# A nanobody against a DUF5340 family protein

The starting design is a nanobody of 119 residues, a single antibody domain with three variable loops, CDR1, CDR2 and CDR3. It has no well-defined position on its target, a DUF5340 family protein from Anthocerotibacteraceae, so at first none of its contacts can be assigned. All structures and binding outcomes here come from computation, and none from measurement.

Target sequence, possibly one domain of the protein: MQHMPVPAPILYETLLALLEQQTMDRATREDPKSVSQVQEVIRTLRKALALQKQMEEHWTTQGFLIDHRWS

Starting nanobody: EVQLLESGGGLVQPGGSLRLSCAASGRTFSIYLMAWFRQAPGKERELVSEINRYGNTYYADSVKGRFTISRDNSKNTLYLQMNSLKPEDTAVYYCNAKRSTIGRFADYWGQGTLVTVSS

In silico complex, binder last:
């Protein structure tokens, strides 16, 4: 059995929660000119997670066991 | 949790306008990142616009200046005003609500509403 180690979903959720709820809140109030860039970081992380899910689907069809680290 | 129902799609001539609505039910609407996505036949779903809980908006380059996203938290409704429509805007439009918290990732989708722009 070959294992494929990948970042656990909780790692993405933690980054996104911080950015969406704390960074965005502060930027919106105190540095509005940076808001669009914070939004871009958030969208990029969501895209990265979506791509990881696609790779996991592929690896599963190839017989790998997906190993979410470290959850 | 959250159920989303889009409406307002239909057939419209190039240059015309439509207003899409997305009625949300369930949990508090005001805390979600709300978005519109679209998917044309044979293509991947793409982000059209989003509006966060603070009112900050984003628009894809292809719709910037023509589409306006808004939300009414008192009515739990998301809107997309689409002006100067082009045949390229033809797609199924989906409402989306997202929220990330530690240990939980909420991601809700509506069933979609068809917009056809054709002469």
């Amino acid at each position: 059995m070959q294992h494929m180690p990948v970042p656990a979903p909780i790692l993405y959720e933690t980054l996104l929660a911080l950015l969406e709820q704390q960074t965005m809140d502060r930027a919106t109030r105190e540095d509005p000119k940076s808001v669009s860039q914070v939004q871009e970081v958030i969208r990029t992380l969501r895209k990265a997670l979506a791509l990881q899910k696609q790779m996991e689907e592929h690896w599963t069809t190839q017989g790998f066991l997906i190993d979410h680290r470290w959850s | 949790e959250v159920q989303l129902l889009e409406s307002g799609g239909g057939l419209v001539q190039p240059g015309g306008s439509l207003r899409l609505s997305c009625a949300a039910s369930g949990r508090t609407f005001s805390i979600y990142l709300m978005a519109w996505f679209r998917q044309a036949p044979g293509k991947e779903r793409e982000l059209v616009s989003e509006i966060n809980r603070y009112g900050n908006t984003y628009y894809a380059d292809s719709v910037k200046g023509r589409f306006t996203i808004s939300r009414d938290n008192s009515k739990n409704t998301l809107y997309l005003q689409m002006n100067s429509l082009k045949p390229e805007d033809t797609a199924v439009y989906y409402c989306n609500a997202k929220r990330s918290t530690i240990g939980r990732f909420a991601d809700y989708w509506g069933q979609g509403t068809l917009v056809t722009v054709s002469s």

Residues are numbered sequentially along each chain, without an antibody numbering scheme. Every change is made in the nanobody, and each variant is compared with the working design, the best one up to that point.

## The CDR2 and CDR3 loops

Asn52→Val replaces a small amide in CDR2, with no known partner, by a branched hydrocarbon. The modelled interface deteriorates. The variant's position is also uncertain, so the cause stays open, though valine gives up any hydrogen bonds the amide could make.

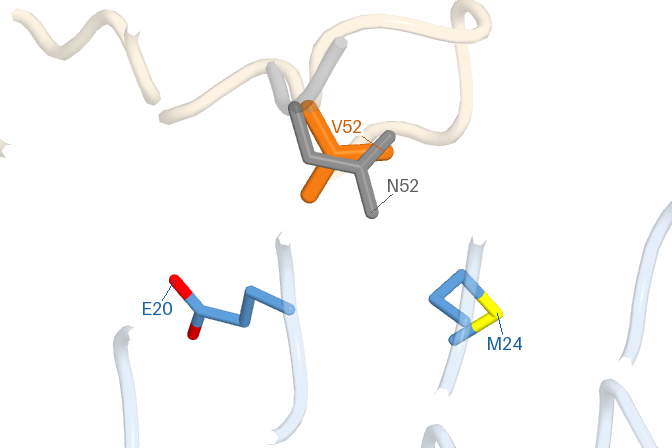
Asn52→Val with target Glu20 and Met24, the two designs overlaid; in close-ups the old side chain is gray, the new one orange and the target's residues blue. Each close-up shows one of several predicted models, with close polar atoms joined by dashes; the description keeps to bonds found in a majority of the models.

Tyr58→Gln in CDR2 comes with Arg99→Gln and Ile102→His in CDR3, all at positions without assigned contacts. Together they are expected to reduce affinity. No defined binding mode emerges, and the loss cannot be divided among a missing ring, a missing charge and a more polar loop.

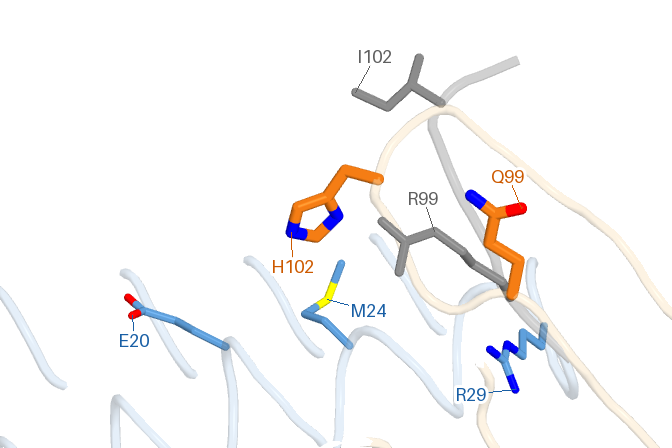
Ile102→His and Arg99→Gln in an overlay, with target Glu20, Met24 and Arg29.

Tyr58→Met trades the same unplaced ring for a flexible, nonpolar chain. Again the modelled interface deteriorates, and the nanobody remains unsettled. Hydrophobic character alone seems a poor substitute for this tyrosine.

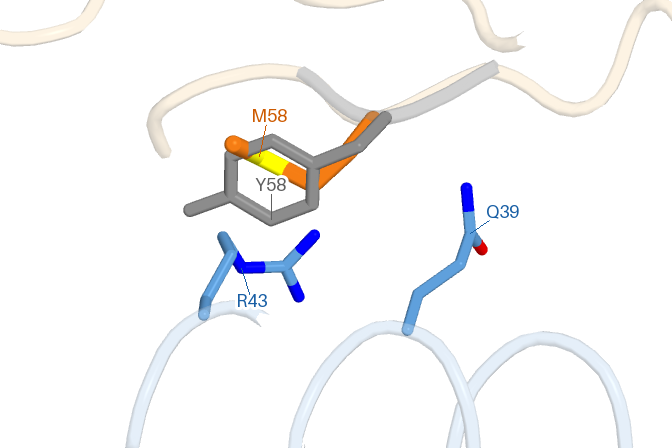
Tyr58→Met with target Gln39 and Arg43.

Glu50→Tyr puts an aromatic ring at the base of CDR2, where the acid has no identified partner yet. Predicted affinity falls. With neither design reliably placed, the lost charge and the added bulk are both possible causes.

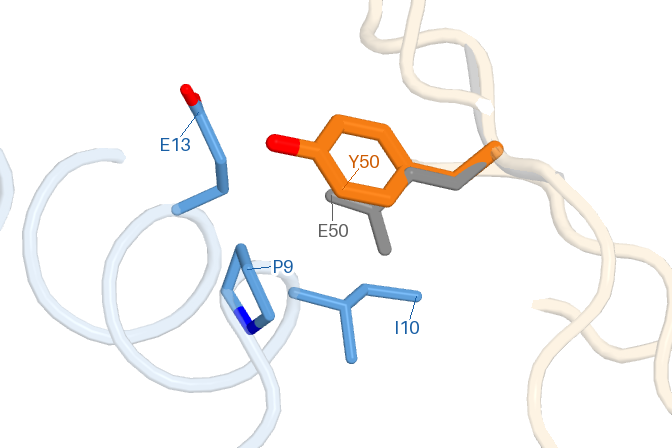
Glu50→Tyr in an overlay, with target Pro9, Ile10 and Glu13.

Thr101→Asn exchanges one small polar residue for another at a CDR3 position with no established contact. The modelled interface is essentially unchanged and still ill-defined, so the working design keeps its threonine.

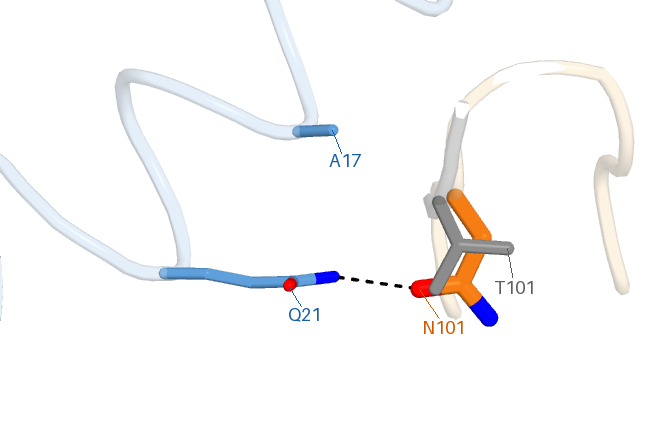
Thr101→Asn with target Ala17 and Gln21.

Asn56→Leu in CDR2 is combined with Gly103→Lys and Phe105→Pro in CDR3, none of which starts with a known partner. This set is expected to reduce affinity, and it yields no dependable contacts. Removing a glycine and adding a proline both restrict the backbone, which may disturb CDR3, but the leucine could equally be responsible.

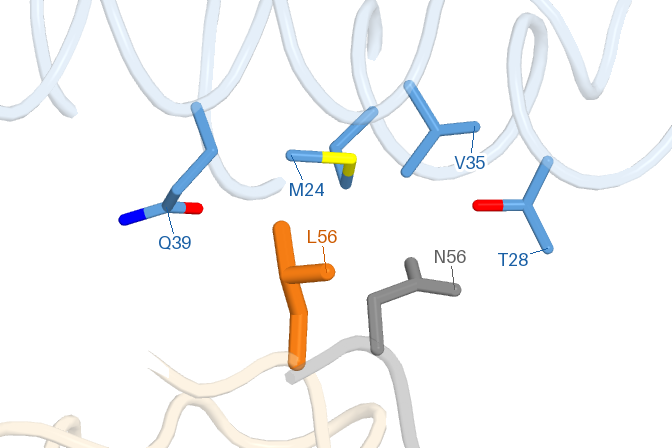
Asn56→Leu with target Met24, Thr28, Val35 and Gln39.

Ser100→Phe enlarges a small CDR3 residue whose neighbours on the target are undetermined. The modelled interface deteriorates. The ring finds no reliable resting place, and the position may have too little room for it.

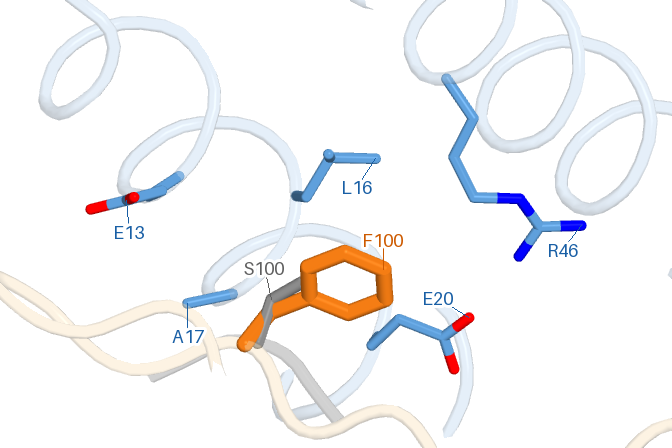
Ser100→Phe with target Glu13, Leu16, Ala17, Glu20 and Arg46.

Glu50→Asp shortens an acid, Tyr54→Phe removes a hydroxyl from CDR2, and Arg99→Tyr replaces a charge with a ring. None of the old residues has a defined contact. Affinity is predicted to drop, and the still uncertain complex offers no explanation.

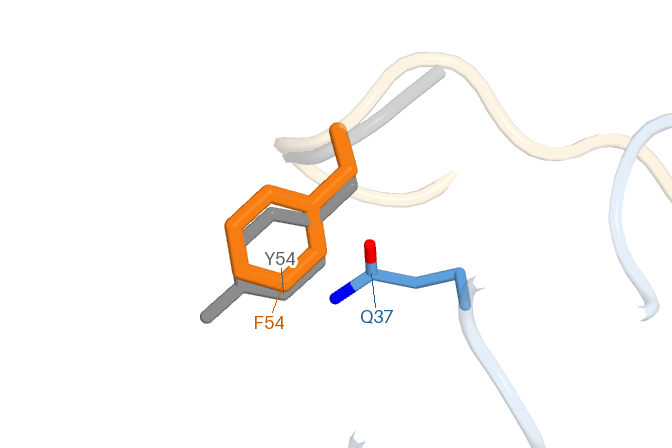
Tyr54→Phe in an overlay, with target Gln37.

Arg99→Tyr is then made alone, on the same unplaced arginine. Expected affinity stays about level, no binding mode is established, and the change is not kept. The preceding loss therefore probably involves position 50, position 54 or the combination.

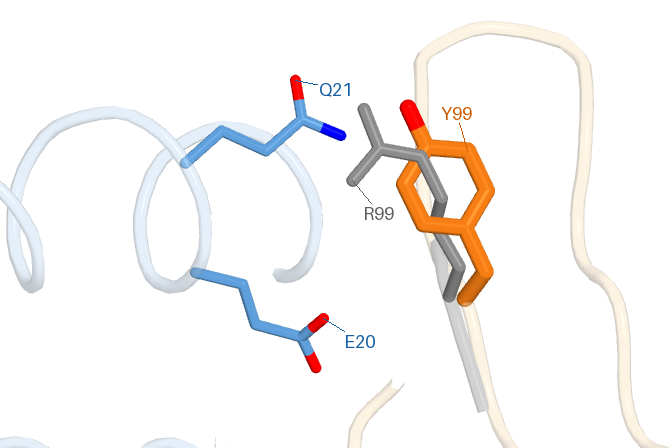
Arg99→Tyr with target Glu20 and Gln21.

Ser100→Ala strips the hydroxyl from a serine that still lacks an assigned partner. The modelled interface is about as good as before, so serine stays. This variant does take up a defined position, with Ala100 against the target's Leu16 and its backbone hydrogen-bonded to the target's Glu20 and Gln21. Such a close approach would suit a small residue and could account for the result with phenylalanine.

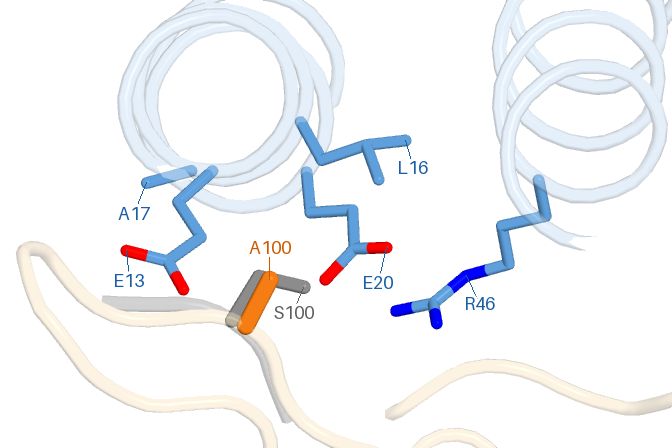
Ser100→Ala with target Glu13, Leu16, Ala17, Glu20 and Arg46.

Tyr54→Trp, Tyr58→Asn and Ser100→Asp alter residues with no settled contacts in the working design, which is still the starting sequence. The modelled interface deteriorates, and no clear placement results. An acid at position 100 might be repelled by the target's Glu20, but its effect cannot be separated from the two CDR2 changes.

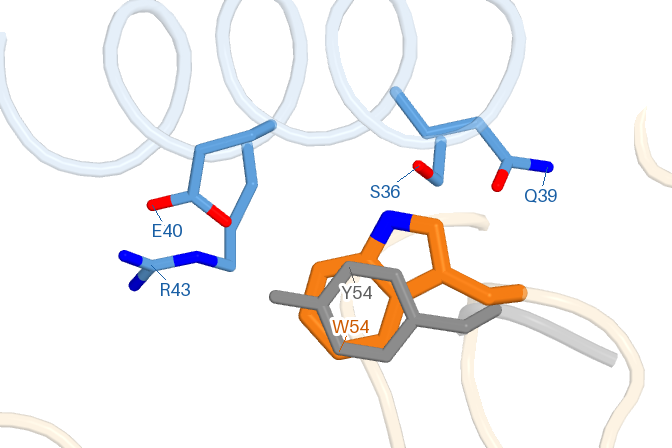
Tyr54→Trp in an overlay, with target Ser36, Gln39, Glu40 and Arg43.

## Positions 98 and 54

Lys98→Phe replaces a flexible cation near the start of CDR3, with no identified partner, by a rigid nonpolar ring. The modelled interface improves greatly, and this variant becomes the working design. The nanobody now has a defined position on the target's helices, with Phe98 lying against the target's Leu16, Glu20 and Arg46. Charged side chains have hydrocarbon stems, and a ring can cover these as well as a leucine. Lysine would probably be costly to bury here, especially beside an arginine.

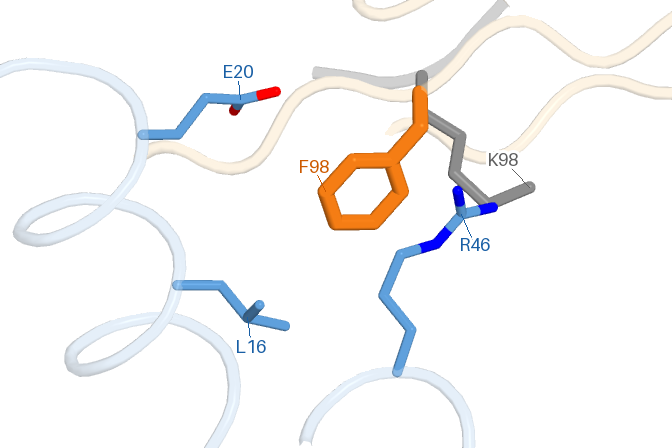
Lys98→Phe with target Leu16, Glu20 and Arg46.

Tyr54→His changes a CDR2 ring that now rests on the target's Met24 and Asp25. It is expected to enhance affinity and is carried forward. His54 hydrogen-bonds to the target's Asp25 and touches its Thr28. Next door, the nanobody's Arg53 gains a salt bridge to Asp25 and a hydrogen bond to the backbone of the target's Glu20. The nanobody's Thr101 also meets the target's Gln21, while Asn56 loses a hydrogen bond to the target's Thr28. The smaller polar ring seems to suit the carboxylate and may leave room for Arg53 to reach it too.

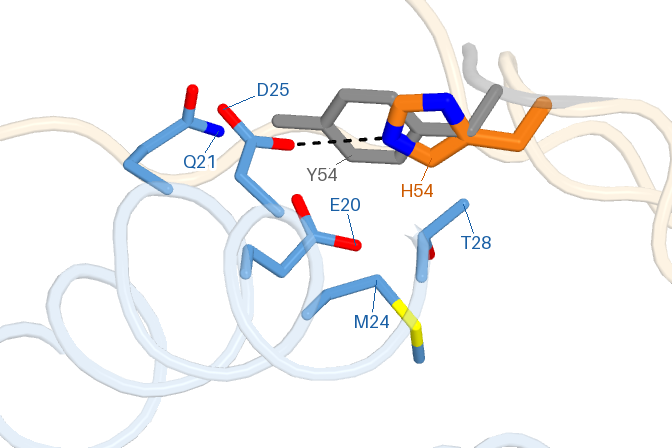
Tyr54→His with target Glu20, Gln21, Met24, Asp25 and Thr28.

Phe98→Tyr adds a hydroxyl to the ring that covers the target's Leu16, Glu20 and Arg46. Predicted affinity falls steeply, and phenylalanine is retained. Tyr98 still lies against Glu20 and Arg46 but no longer against Leu16, and a new contact between the nanobody's Ile102 and the target's Ala17 does not compensate. The hydroxyl shows no hydrogen bond to the target, so it may be crowded or buried without a partner. Like the lysine, it suggests that this site tolerates a polar tip poorly.

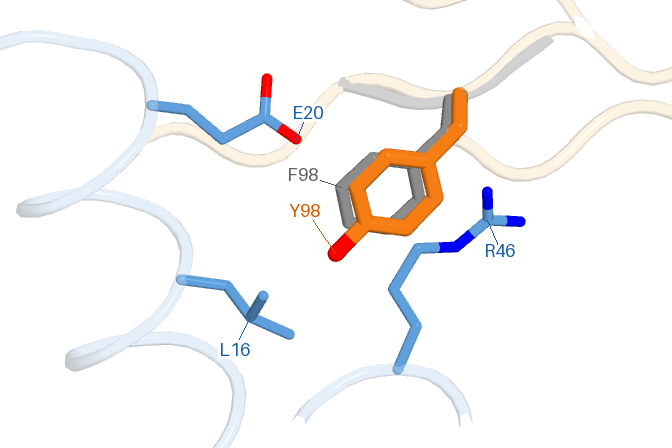
Phe98→Tyr with target Leu16, Glu20 and Arg46.

## Opposite the target's Arg43 and Arg46

Glu50→Tyr returns in the present working design, where Glu50 lies along the target's Arg43 and forms a salt bridge with it. The modelled interface deteriorates severely, and the change is discarded. The nanobody loses its defined position altogether. Tyrosine is bulkier and cannot supply the countercharge, which points to the ion pair as an anchor. The earlier variant containing Asp50 also lost ground, though with other changes present, so it is unclear whether a shorter acid would serve.

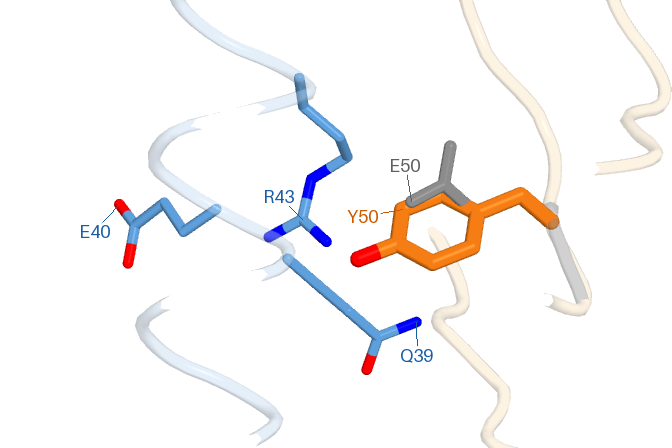
Glu50→Tyr overlaid on the working design, with target Gln39, Glu40 and Arg43.

Asn96→Glu places an acid at the base of CDR3, where the amide hydrogen-bonds to the target's Arg46. It is expected to reduce affinity sharply, so Asn96 stays. Glu96 does form a salt bridge with Arg46, and the contacts alone do not explain the loss. The longer side chain may fit badly, or stripping water from its charge may cost more than the pairing returns.

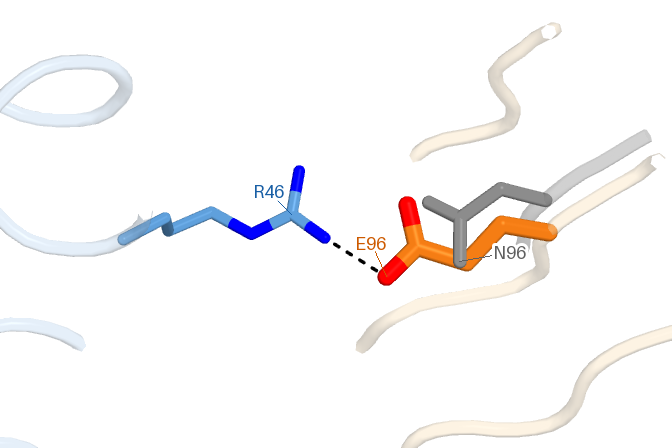
Asn96→Glu with target Arg46.

## The loop edges

Asn56→Gln, Thr101→Ser and Ile102→Phe are made together. Beforehand, Asn56 touches the target's Val35 and hydrogen-bonds through its backbone to the target's Gln39. Thr101 rests on the target's Gln21, and Ile102 only grazes the target's Ala17. The modelled interface improves, and all three changes enter the working design.

Gln56 stays against Val35 and hydrogen-bonds to the target's Thr28, while the bond to Gln39 and the contact of His54 with Thr28 drop away. Ser101 still meets Gln21, and Phe102 spreads over the target's Ala17 and Leu18. The longer amide and the broader nonpolar contact are both plausible gains, but neither is tested alone.

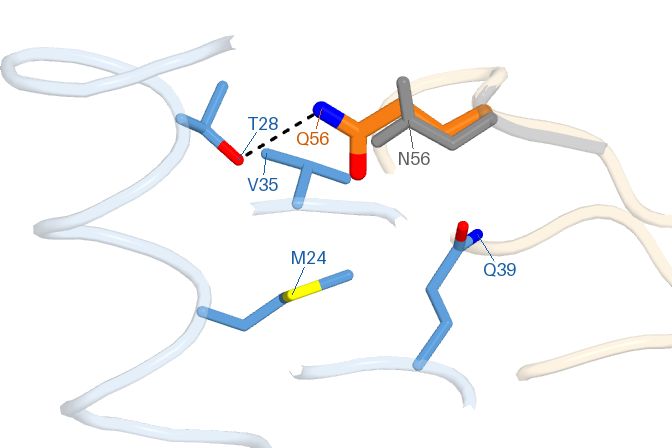
Asn56→Gln with target Met24, Thr28, Val35 and Gln39.

Thr28→Ser and Leu33→Ala in CDR1 accompany Phe102→Gly in CDR3. The nanobody's own Thr28 has no persistent contact, Leu33 brushes the target's Glu20 and Arg46, and Phe102 covers the target's Ala17 and Leu18. Affinity is predicted to suffer a large loss, and the set is rejected. The complex is once more ill-defined. Glycine removes a nonpolar contact and loosens the loop, while alanine may leave a gap near the target's Arg46, so no single change can be blamed.

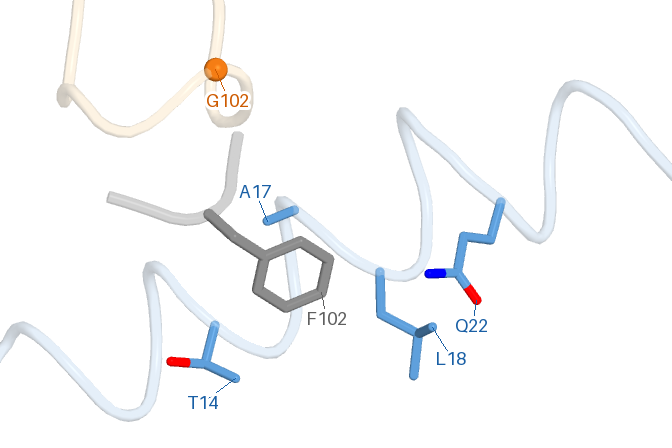
Phe102→Gly overlaid on the working design, with target Thr14, Ala17, Leu18 and Gln22.

## The whole interface

The best design carries Tyr54→His, Asn56→Gln, Lys98→Phe, Thr101→Ser and Ile102→Phe. Its modelled interface is far better than that of the start, and its position on the target is predicted with confidence.

Final nanobody: EVQLLESGGGLVQPGGSLRLSCAASGRTFSIYLMAWFRQAPGKERELVSEINRHGQTYYADSVKGRFTISRDNSKNTLYLQMNSLKPEDTAVYYCNAFRSSFGRFADYWGQGTLVTVSS

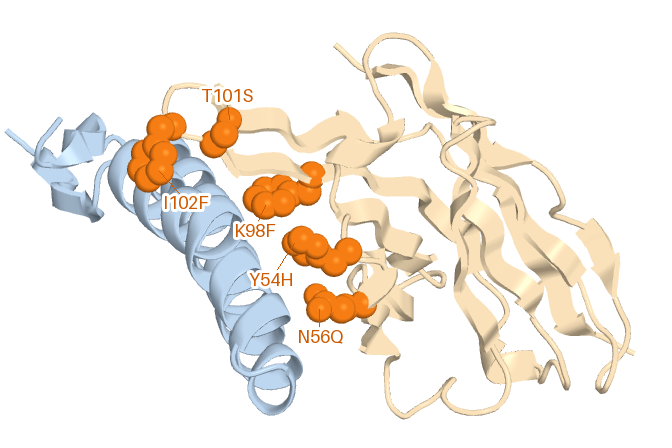
The final complex, with the target pale blue, the nanobody pale orange and the side chains that differ from the start as orange spheres.

The predictions favor a binder that covers the target's helical surface around Glu20 and Arg46 with a nonpolar ring. Phenylalanine at nanobody position 98 does this, and is expected to bind far better than lysine or tyrosine. The target's Arg46 also pairs with the nanobody's Asp107 and hydrogen-bonds to its Asn96, which is best left as a neutral amide. The target's Arg43 calls for the acid of Glu50, with the nanobody's Tyr58 and framework Leu47 packed alongside.

Further along CDR3, a small residue is favored at position 100. Ser100 lies against the target's Leu16 and Ala17, hydrogen-bonds to the backbone of its Glu13, and uses its own backbone to bond to the target's Glu20 and Gln21. The nanobody's Arg99 and Ser101 also meet Gln21, and Phe105 rests on Glu13. In CDR2, the target's Asp25 is served by the hydrogen-bond donors Arg53 and His54. Gln56 at the target's Thr28 and Val35, and Phe102 on its Ala17 and Leu18, are supported only as part of a group.

The predictions argue against a polar tip at nanobody position 98, a bulky ring at 50 or 100, methionine at 58, valine at 52, and trimming positions 28, 33 and 102 together. They also argue against glutamate at 96, even though it makes a salt bridge.